# Designing a minibinder for a bacterial ArsR-type protein

The target was a bacterial HTH arsR-type domain-containing protein.

Target sequence: MDPWVFERAARVIRVLGHPLRLRILESLEIGERNVADLQDELEANQAVISQQLAILRAEDVVAARRDGPRGYYRIIEPKVSHILDCIRQCDLPGRNDLIPLAGLAVLGAGVGDRSDGPDGPPGRRPHP

Starting binder: SSDKDELKDQLEKLFDAFAKKLAKFMREKFKKEGGGDPKAIAKAFEKISDAFAKKIDKLAKKLN

The predicted pose of the binder on its target:
């Protein structure tokens, strides 16, 4: 086994160590999604979703295909499914009440929120 | 060689342990606290992932 394979695995682990990125990947397991789909499903800011998708794409965890003005994302890193399955199956009594990755929706609303910077989207309501 | 098979098995075990650690943290955090402080949760994820990534880096060095 080539040593760079292990270096790749370490990069994958670091990319997966982010709550919103895991939530995005869980949604992509259902099928391809564009940014608007993910924004709606995760109730998260579009700029934050786009930023996390760019990180996932730069690390070759997801790929994008263009469909006119919309980009659709899909998972291309095989270890993602394995890790998500382990997370969902790991010692979760009352699974019908709380799925660990579903709980990350609250984190997605707050955690990756860089859009609150001084230059938020035009028409936002703090005084620019 | 069987050394490569051993290292492959160790890598798989590290991925499993990483996933279990994240799941346990998520379960405990959301079971009682409803998520808690998002910044602290993100930092904990980063700490967990960095620790496991370093273990994988050590395995990579065994192969040169």
């Amino acid at each position: 086994m080539d040593p760079w394979v292990f270096e790749r695995a370490a990069r994958v682990i670091r990319v997966l160590g982010h709550p919103l990125r895991l939530r995005i990947l869980e949604s992509l397991e259902i099928g391809e999604r564009n940014v608007a789909d993910l924004q709606d499903e995760l109730e998260a800011n579009q700029a934050v979703i786009s930023q996390q998708l760019a990180i996932l794409r730069a690390e070759d965890v997801v790929a994008a295909r263009r469909d006119g003005p919309r980009g659709y994302y899909r998972i291309i890193e095989p270890k993602v499914s394995h890790i998500l399955d382990c997370i969902r199956q790991c010692d979760l009594p009352g699974r019908n009440d709380l799925i660990p990755l579903a709980g990350l929706a609250v984190l997605g609303a707050g955690v990756g929120d860089r859009s609150d910077g001084p230059d938020g989207p035009p028409g936002r309501r703090p005084h620019p | 060689s069987s050394d490569k098979d051993e290292l492959k098995d160790q890598l798989e075990k590290l991925f499993d342990a990483f996933a279990k650690k994240l799941a346990k943290f998520m379960r405990e955090k959301f079971k009682k606290e409803g998520g808690g402080d998002p910044k602290a949760i993100a930092k904990a994820f980063e700490k967990i992932s960095d620790a496991f990534a370093k273990k994988i880096d050590k395995l990579a060095k065994k192969l040169n």

All structures and binding changes described here were computed, not measured.

## Around the edges of the interface

The first candidate made two changes in the binder's first helix, L7I and F30L. L7 had grazed target F6, and F30 had rested on target G103. Computed binding held steady, so the starting design remained the reference. I7 settled against F6 and L30 also reached target V106 and L107, but this extra greasy contact brought no evident benefit.

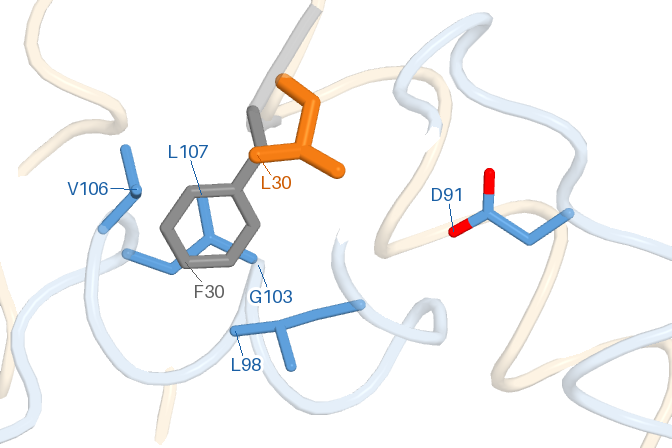
F30L near target G103, V106 and L107, with the old side chain gray, the new one orange and target residues blue. Throughout, dashed lines are the polar contacts of just the one model drawn; the description keeps to bonds found in a majority of the models.

Next came E12R and L63I. E12 had formed a salt bridge with target K79, and L63 had leaned on target F6. The calculation showed no real preference, and the reference stayed. R12 found no stable partner, while I63 touched target M1 as well as F6, suggesting that the salt bridge was dispensable or its loss offset.

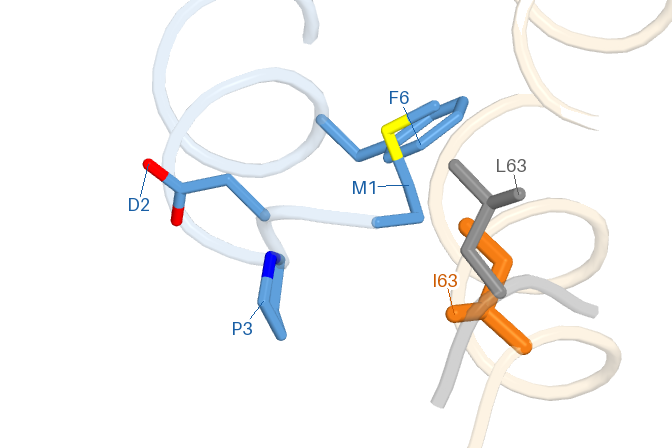
L63I beside target M1, P3 and F6.

## The loop at target G17 and the helix at A10

K20R and F45M altered a lysine lying against target C90 and a second-helix phenylalanine covering target G17, H18, P19 and L22. Computed binding went up, and this became the reference. Both new residues kept the old partners, and binder E46 gained a backbone-to-backbone hydrogen bond with G17. Flexible methionine may have let the helix nestle against this loop, though the arginine could also have contributed.

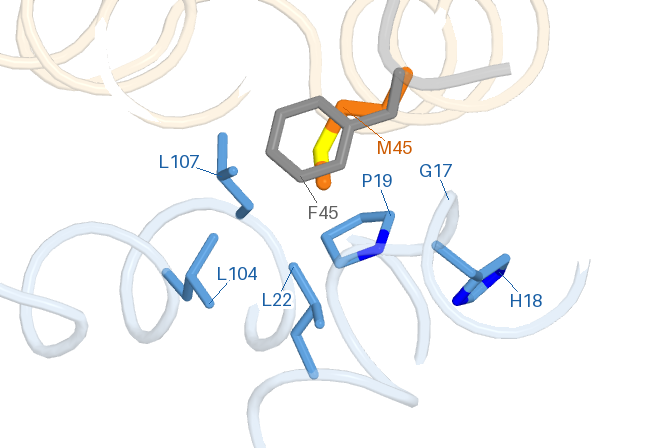
F45M against target G17, H18, P19 and L22.

Another candidate paired K4D with A53F. K4 had only brushed target M1, while A53 had sat against target A10 and R14. The calculation strongly disfavored the pair. D4 hydrogen-bonded to the M1 backbone and F53 kept alanine's partners, but binder D57 lost its salt bridge to R14 and binder F18 left target I83. A bulky ring in alanine's place may have wedged the helices apart.

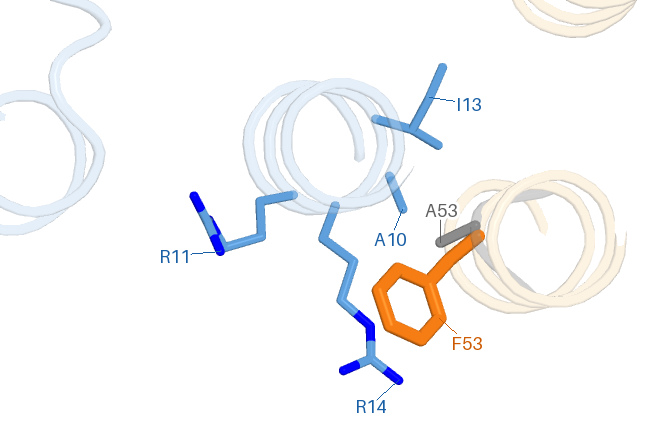
A53F beside target A10, I13 and R14.

L11V and A42G trimmed residues that had touched target F6 and A9, and target P19, respectively. Computed binding went down. V11 no longer reached A9, and G42 only skimmed the loop. Lost packing was a plausible cause, as was glycine's tendency to loosen a helix.

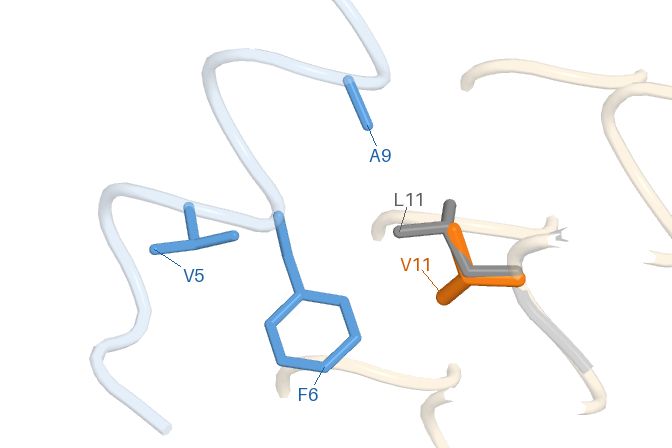
L11V near target V5, F6 and A9.

## The hydrophobic patch at target I13 and I83

F18T, R20I and L63I were tried together. F18 had spanned target I13, L16 and I83, R20 had met target C90, and L63 had touched target P3 and F6. The set was expected to hurt binding. I20 kept C90 and I63 traded P3 for M1, but T18 retained only I13. Small, polar threonine probably left this greasy patch poorly covered.

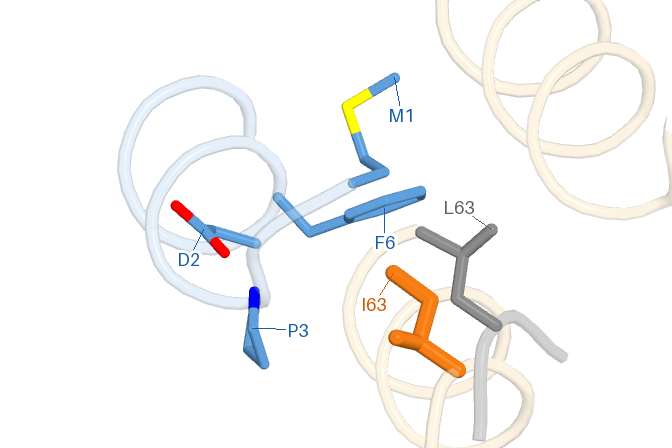
L63I next to target M1, P3 and F6.

L11F and F18Y enlarged the leucine on target F6 and A9 and the phenylalanine on target I13, L16 and I83. Computed binding fell sharply. The model could not place the binder reliably, leaving no new contacts to interpret. Crowding at position 11 or a buried hydroxyl at 18 might have been responsible.

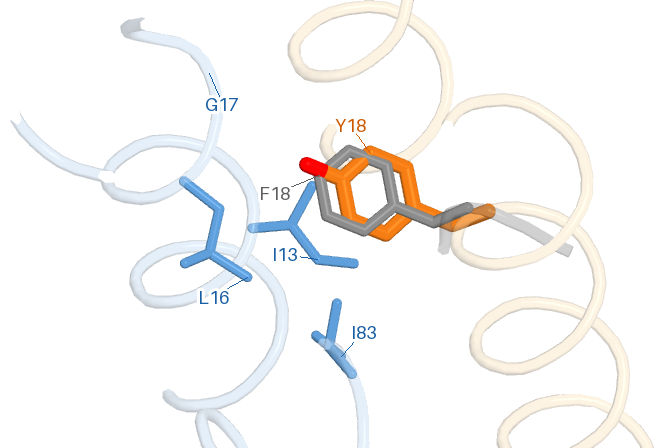
F18Y with target I13, L16, G17 and I83.

## The stretch around target L104

The next changes were M26I and F30E. M26 had contacted target I87 and L104, and F30 had lain on target G103. The calculation favored this candidate, making it the new reference. I26 kept only L104, and E30 hovered at the edge of target I99 and L101 through G103. These contacts did not explain the gain, though glutamate might suit a partly exposed position better than an aromatic ring.

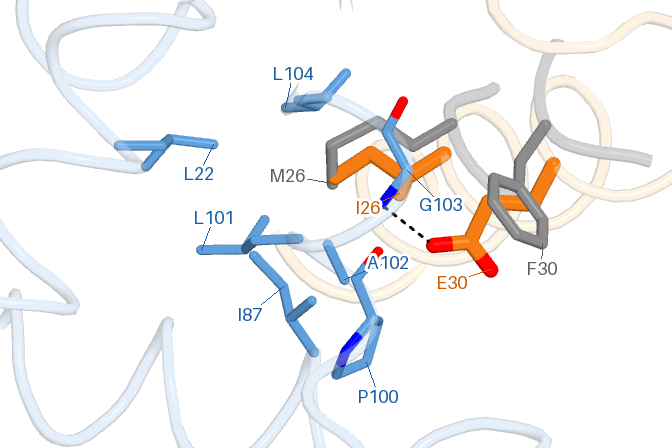
M26I and F30E near target I87 and the stretch from P100 to L104.

## Along the binder's second helix

M45I and L59K replaced the methionine covering target G17, H18, P19 and L22 and a leucine on target F6. Computed binding dropped. K59 still touched F6, but I45 kept only G17 while picking up target L107, and binder D50 lost its salt bridge to target R14. Isoleucine, branched close to the backbone, may have followed the loop less well.

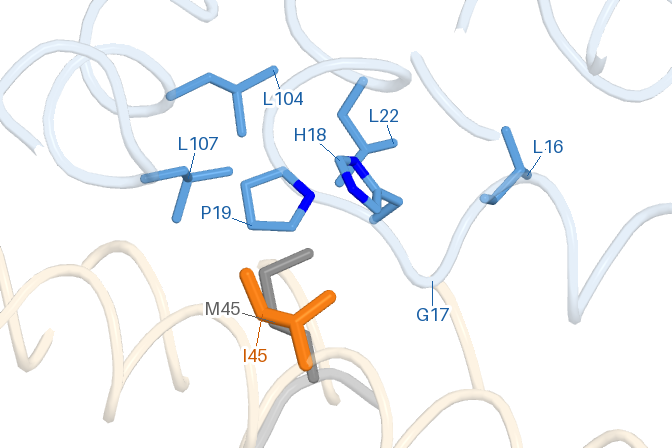
M45I near target G17, P19, L22 and L107.

R20A, M45H and K54N followed. R20 had lain on target C90, M45 had covered the same loop patch, and K54 had just grazed target R14. This combination was expected to hurt badly. A20 still met C90 and N54 hydrogen-bonded to R14, but H45 lost target H18 and L22, and binder D16 lost its hydrogen bond to target H82. A polar ring was perhaps a poor substitute for methionine's greasy chain.

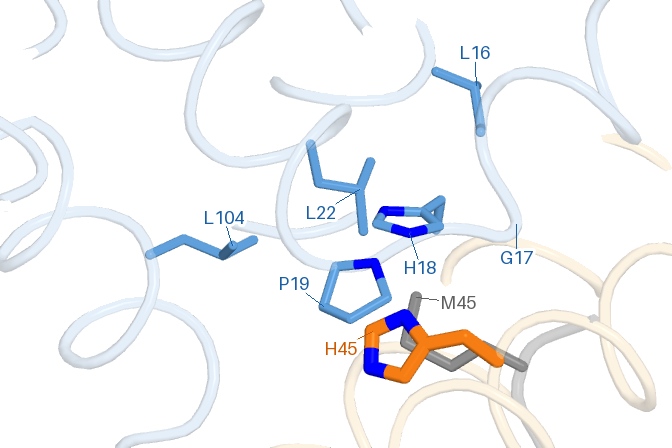
M45H beside target G17, H18, P19 and L22.

M45Q, L59Y and L63Q changed that methionine again, along with two leucines resting on target F6. Computed binding went far down. Y59 stayed on F6, but Q63 nearly let go. Q45 hydrogen-bonded to the target L16 backbone while losing H18 and L22, and binder S49 bonded to the backbone of target I13 and G17. The new hydrogen bonds apparently could not make up for poorer hydrophobic packing.

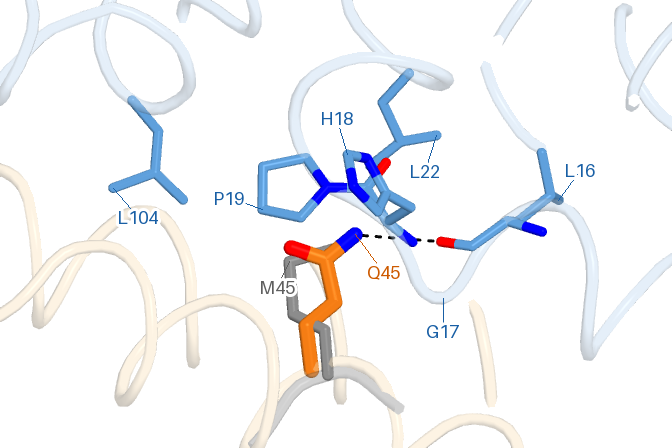
M45Q with target L16, G17, P19 and L22.

E46A and L63A shortened a glutamate that had lightly touched target G17 and the leucine on target F6. Computed binding was essentially unchanged, and the reference stood. A46 made the backbone hydrogen bond to G17, which needs no particular side chain, and A63 still met F6. Neither site seemed to require a long residue.

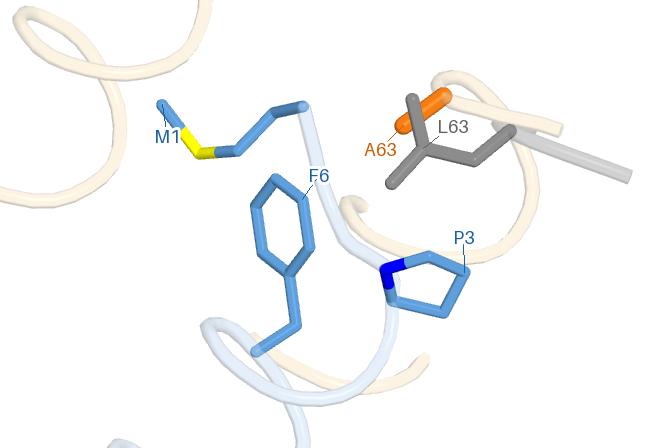
L63A near target M1, P3 and F6.

## From target H82 to R95

One candidate combined F15I, D16R and K29V. F15 had touched target A9, I13, K79 and I83, D16 had hydrogen-bonded to target H82, and K29 had lacked a lasting partner. Computed binding rose, and all three changes entered the reference. I15 touched only I83, R16 lay against target C86, and V29 reached target L104. Binder E12 now bonded to H82, and binder R27 to the target C90 backbone. The first helix may have settled into a better register, but no single change could be credited.

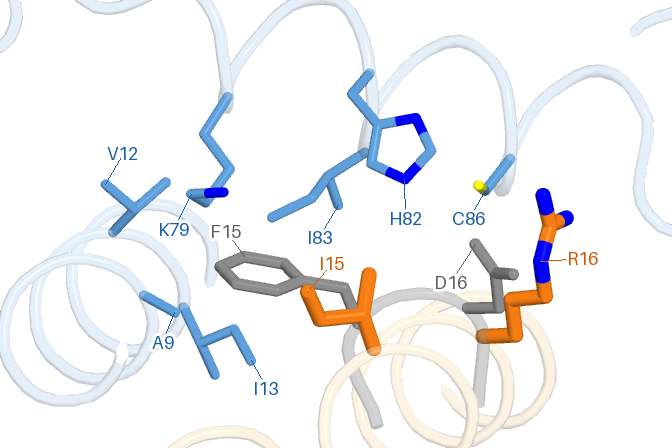
F15I and D16R among target A9, I13, K79, H82, I83 and C86.

R27L and L63V came next. Besides its bond to C90, R27 had rested on target L92 and I99, while L63 had touched target M1, P3 and F6. The calculation was indifferent, so neither was kept. V63 gave up M1, and L27 preserved the packing without the hydrogen bond. Binder R20 bonded to the target D91 backbone, possibly compensating.

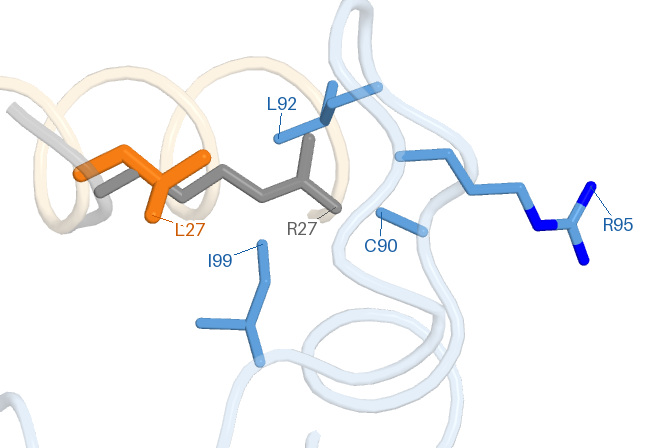
R27L near target C90, L92 and I99.

F18M, R27K and E30P then altered three contact points. F18 had covered target I13, L16 and I83, and R27 had held target C90, L92 and I99. E30 by now had a salt bridge to target R95 and touched target P100. The trio was disfavored by the calculation. M18 kept only I13, while K27 and P30 had no consistent partners. Thinner packing at 18 and helix distortion by proline were both plausible causes.

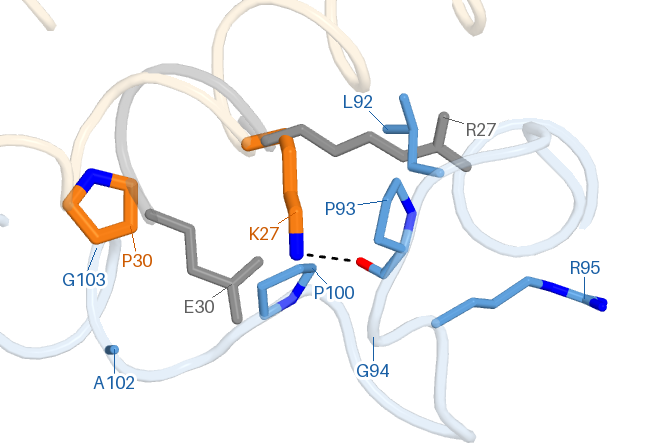
R27K and E30P near target L92, R95 and P100.

With A23K and K24A, an alanine that had skimmed target I87, C90 and I99 grew, and a lysine without a stable contact shrank. Computed binding stayed level, leaving the reference in place. K23 hydrogen-bonded to the backbone of target I87, R88 and C90, and A24 brushed target L92. However, binder R27 lost its bond to C90 and binder M45 left target L22, so gains and losses may have cancelled.

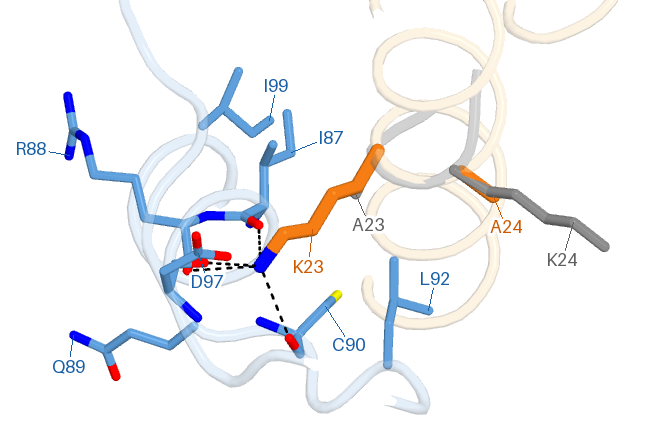
A23K and K24A beside target I87, R88, C90 and L92.

## The backbone at target G17

E46D and F52Y changed the glutamate whose backbone bonded to target G17 and a phenylalanine that grazed target I13. The pair was expected neither to help nor to hurt, and was not kept. Both contacts persisted, although binder R27 lost its bond to target C90. Neither side chain appeared to do much at the interface.

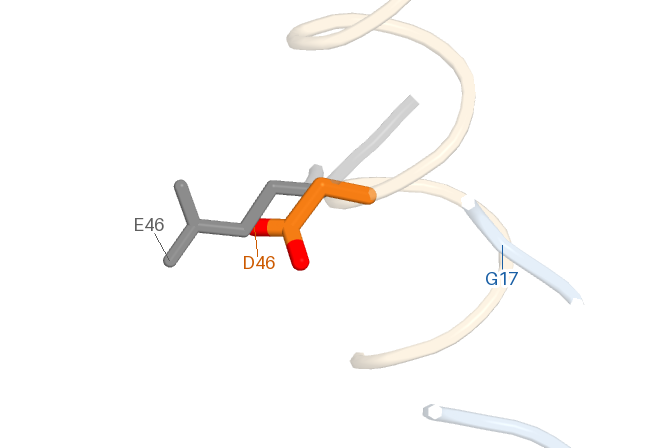
E46D beside target G17.

## What this target wants

The best design carried K20R, F45M, M26I, F30E, F15I, D16R and K29V. Its computed binding was far above that of the start, and its interface was predicted with confidence.

Final binder: SSDKDELKDQLEKLIRAFARKLAKFIREVEKKEGGGDPKAIAKAMEKISDAFAKKIDKLAKKLN

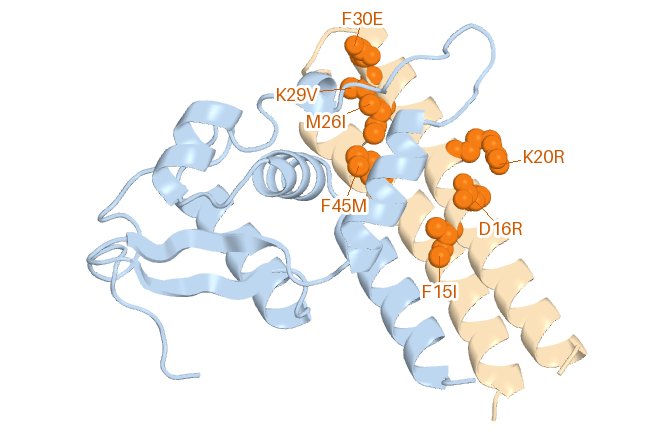
The final complex, with the target pale blue, the binder pale orange and side chains that differ from the start as orange spheres.

The predictions favored a largely hydrophobic interface, although changes always came in groups, so preferences at single positions remain inferences. On the binder, these were phenylalanine at 18 for target I13, L16 and I83, and flexible methionine at 45 for target G17 through L22. Leucines at 11 and 59 served target F6, with small alanines at 42 and 53 where the chains came close.

Along the first helix, the calculation favored aliphatic residues at 15, 26 and 29, arginines at 16 and 20 lying against target C86 and C90, and glutamate at 30 near target R95. Position 46 tolerated alanine or aspartate, and 63 tolerated smaller hydrophobic residues.

The predictions argued against replacing binder F18, putting polar or branched residues at 45, resizing L11, adding bulk at 53, or introducing glycine at 42 or proline at 30. Extra hydrogen bonds were no dependable route to higher computed binding, especially when hydrophobic packing was lost along the way.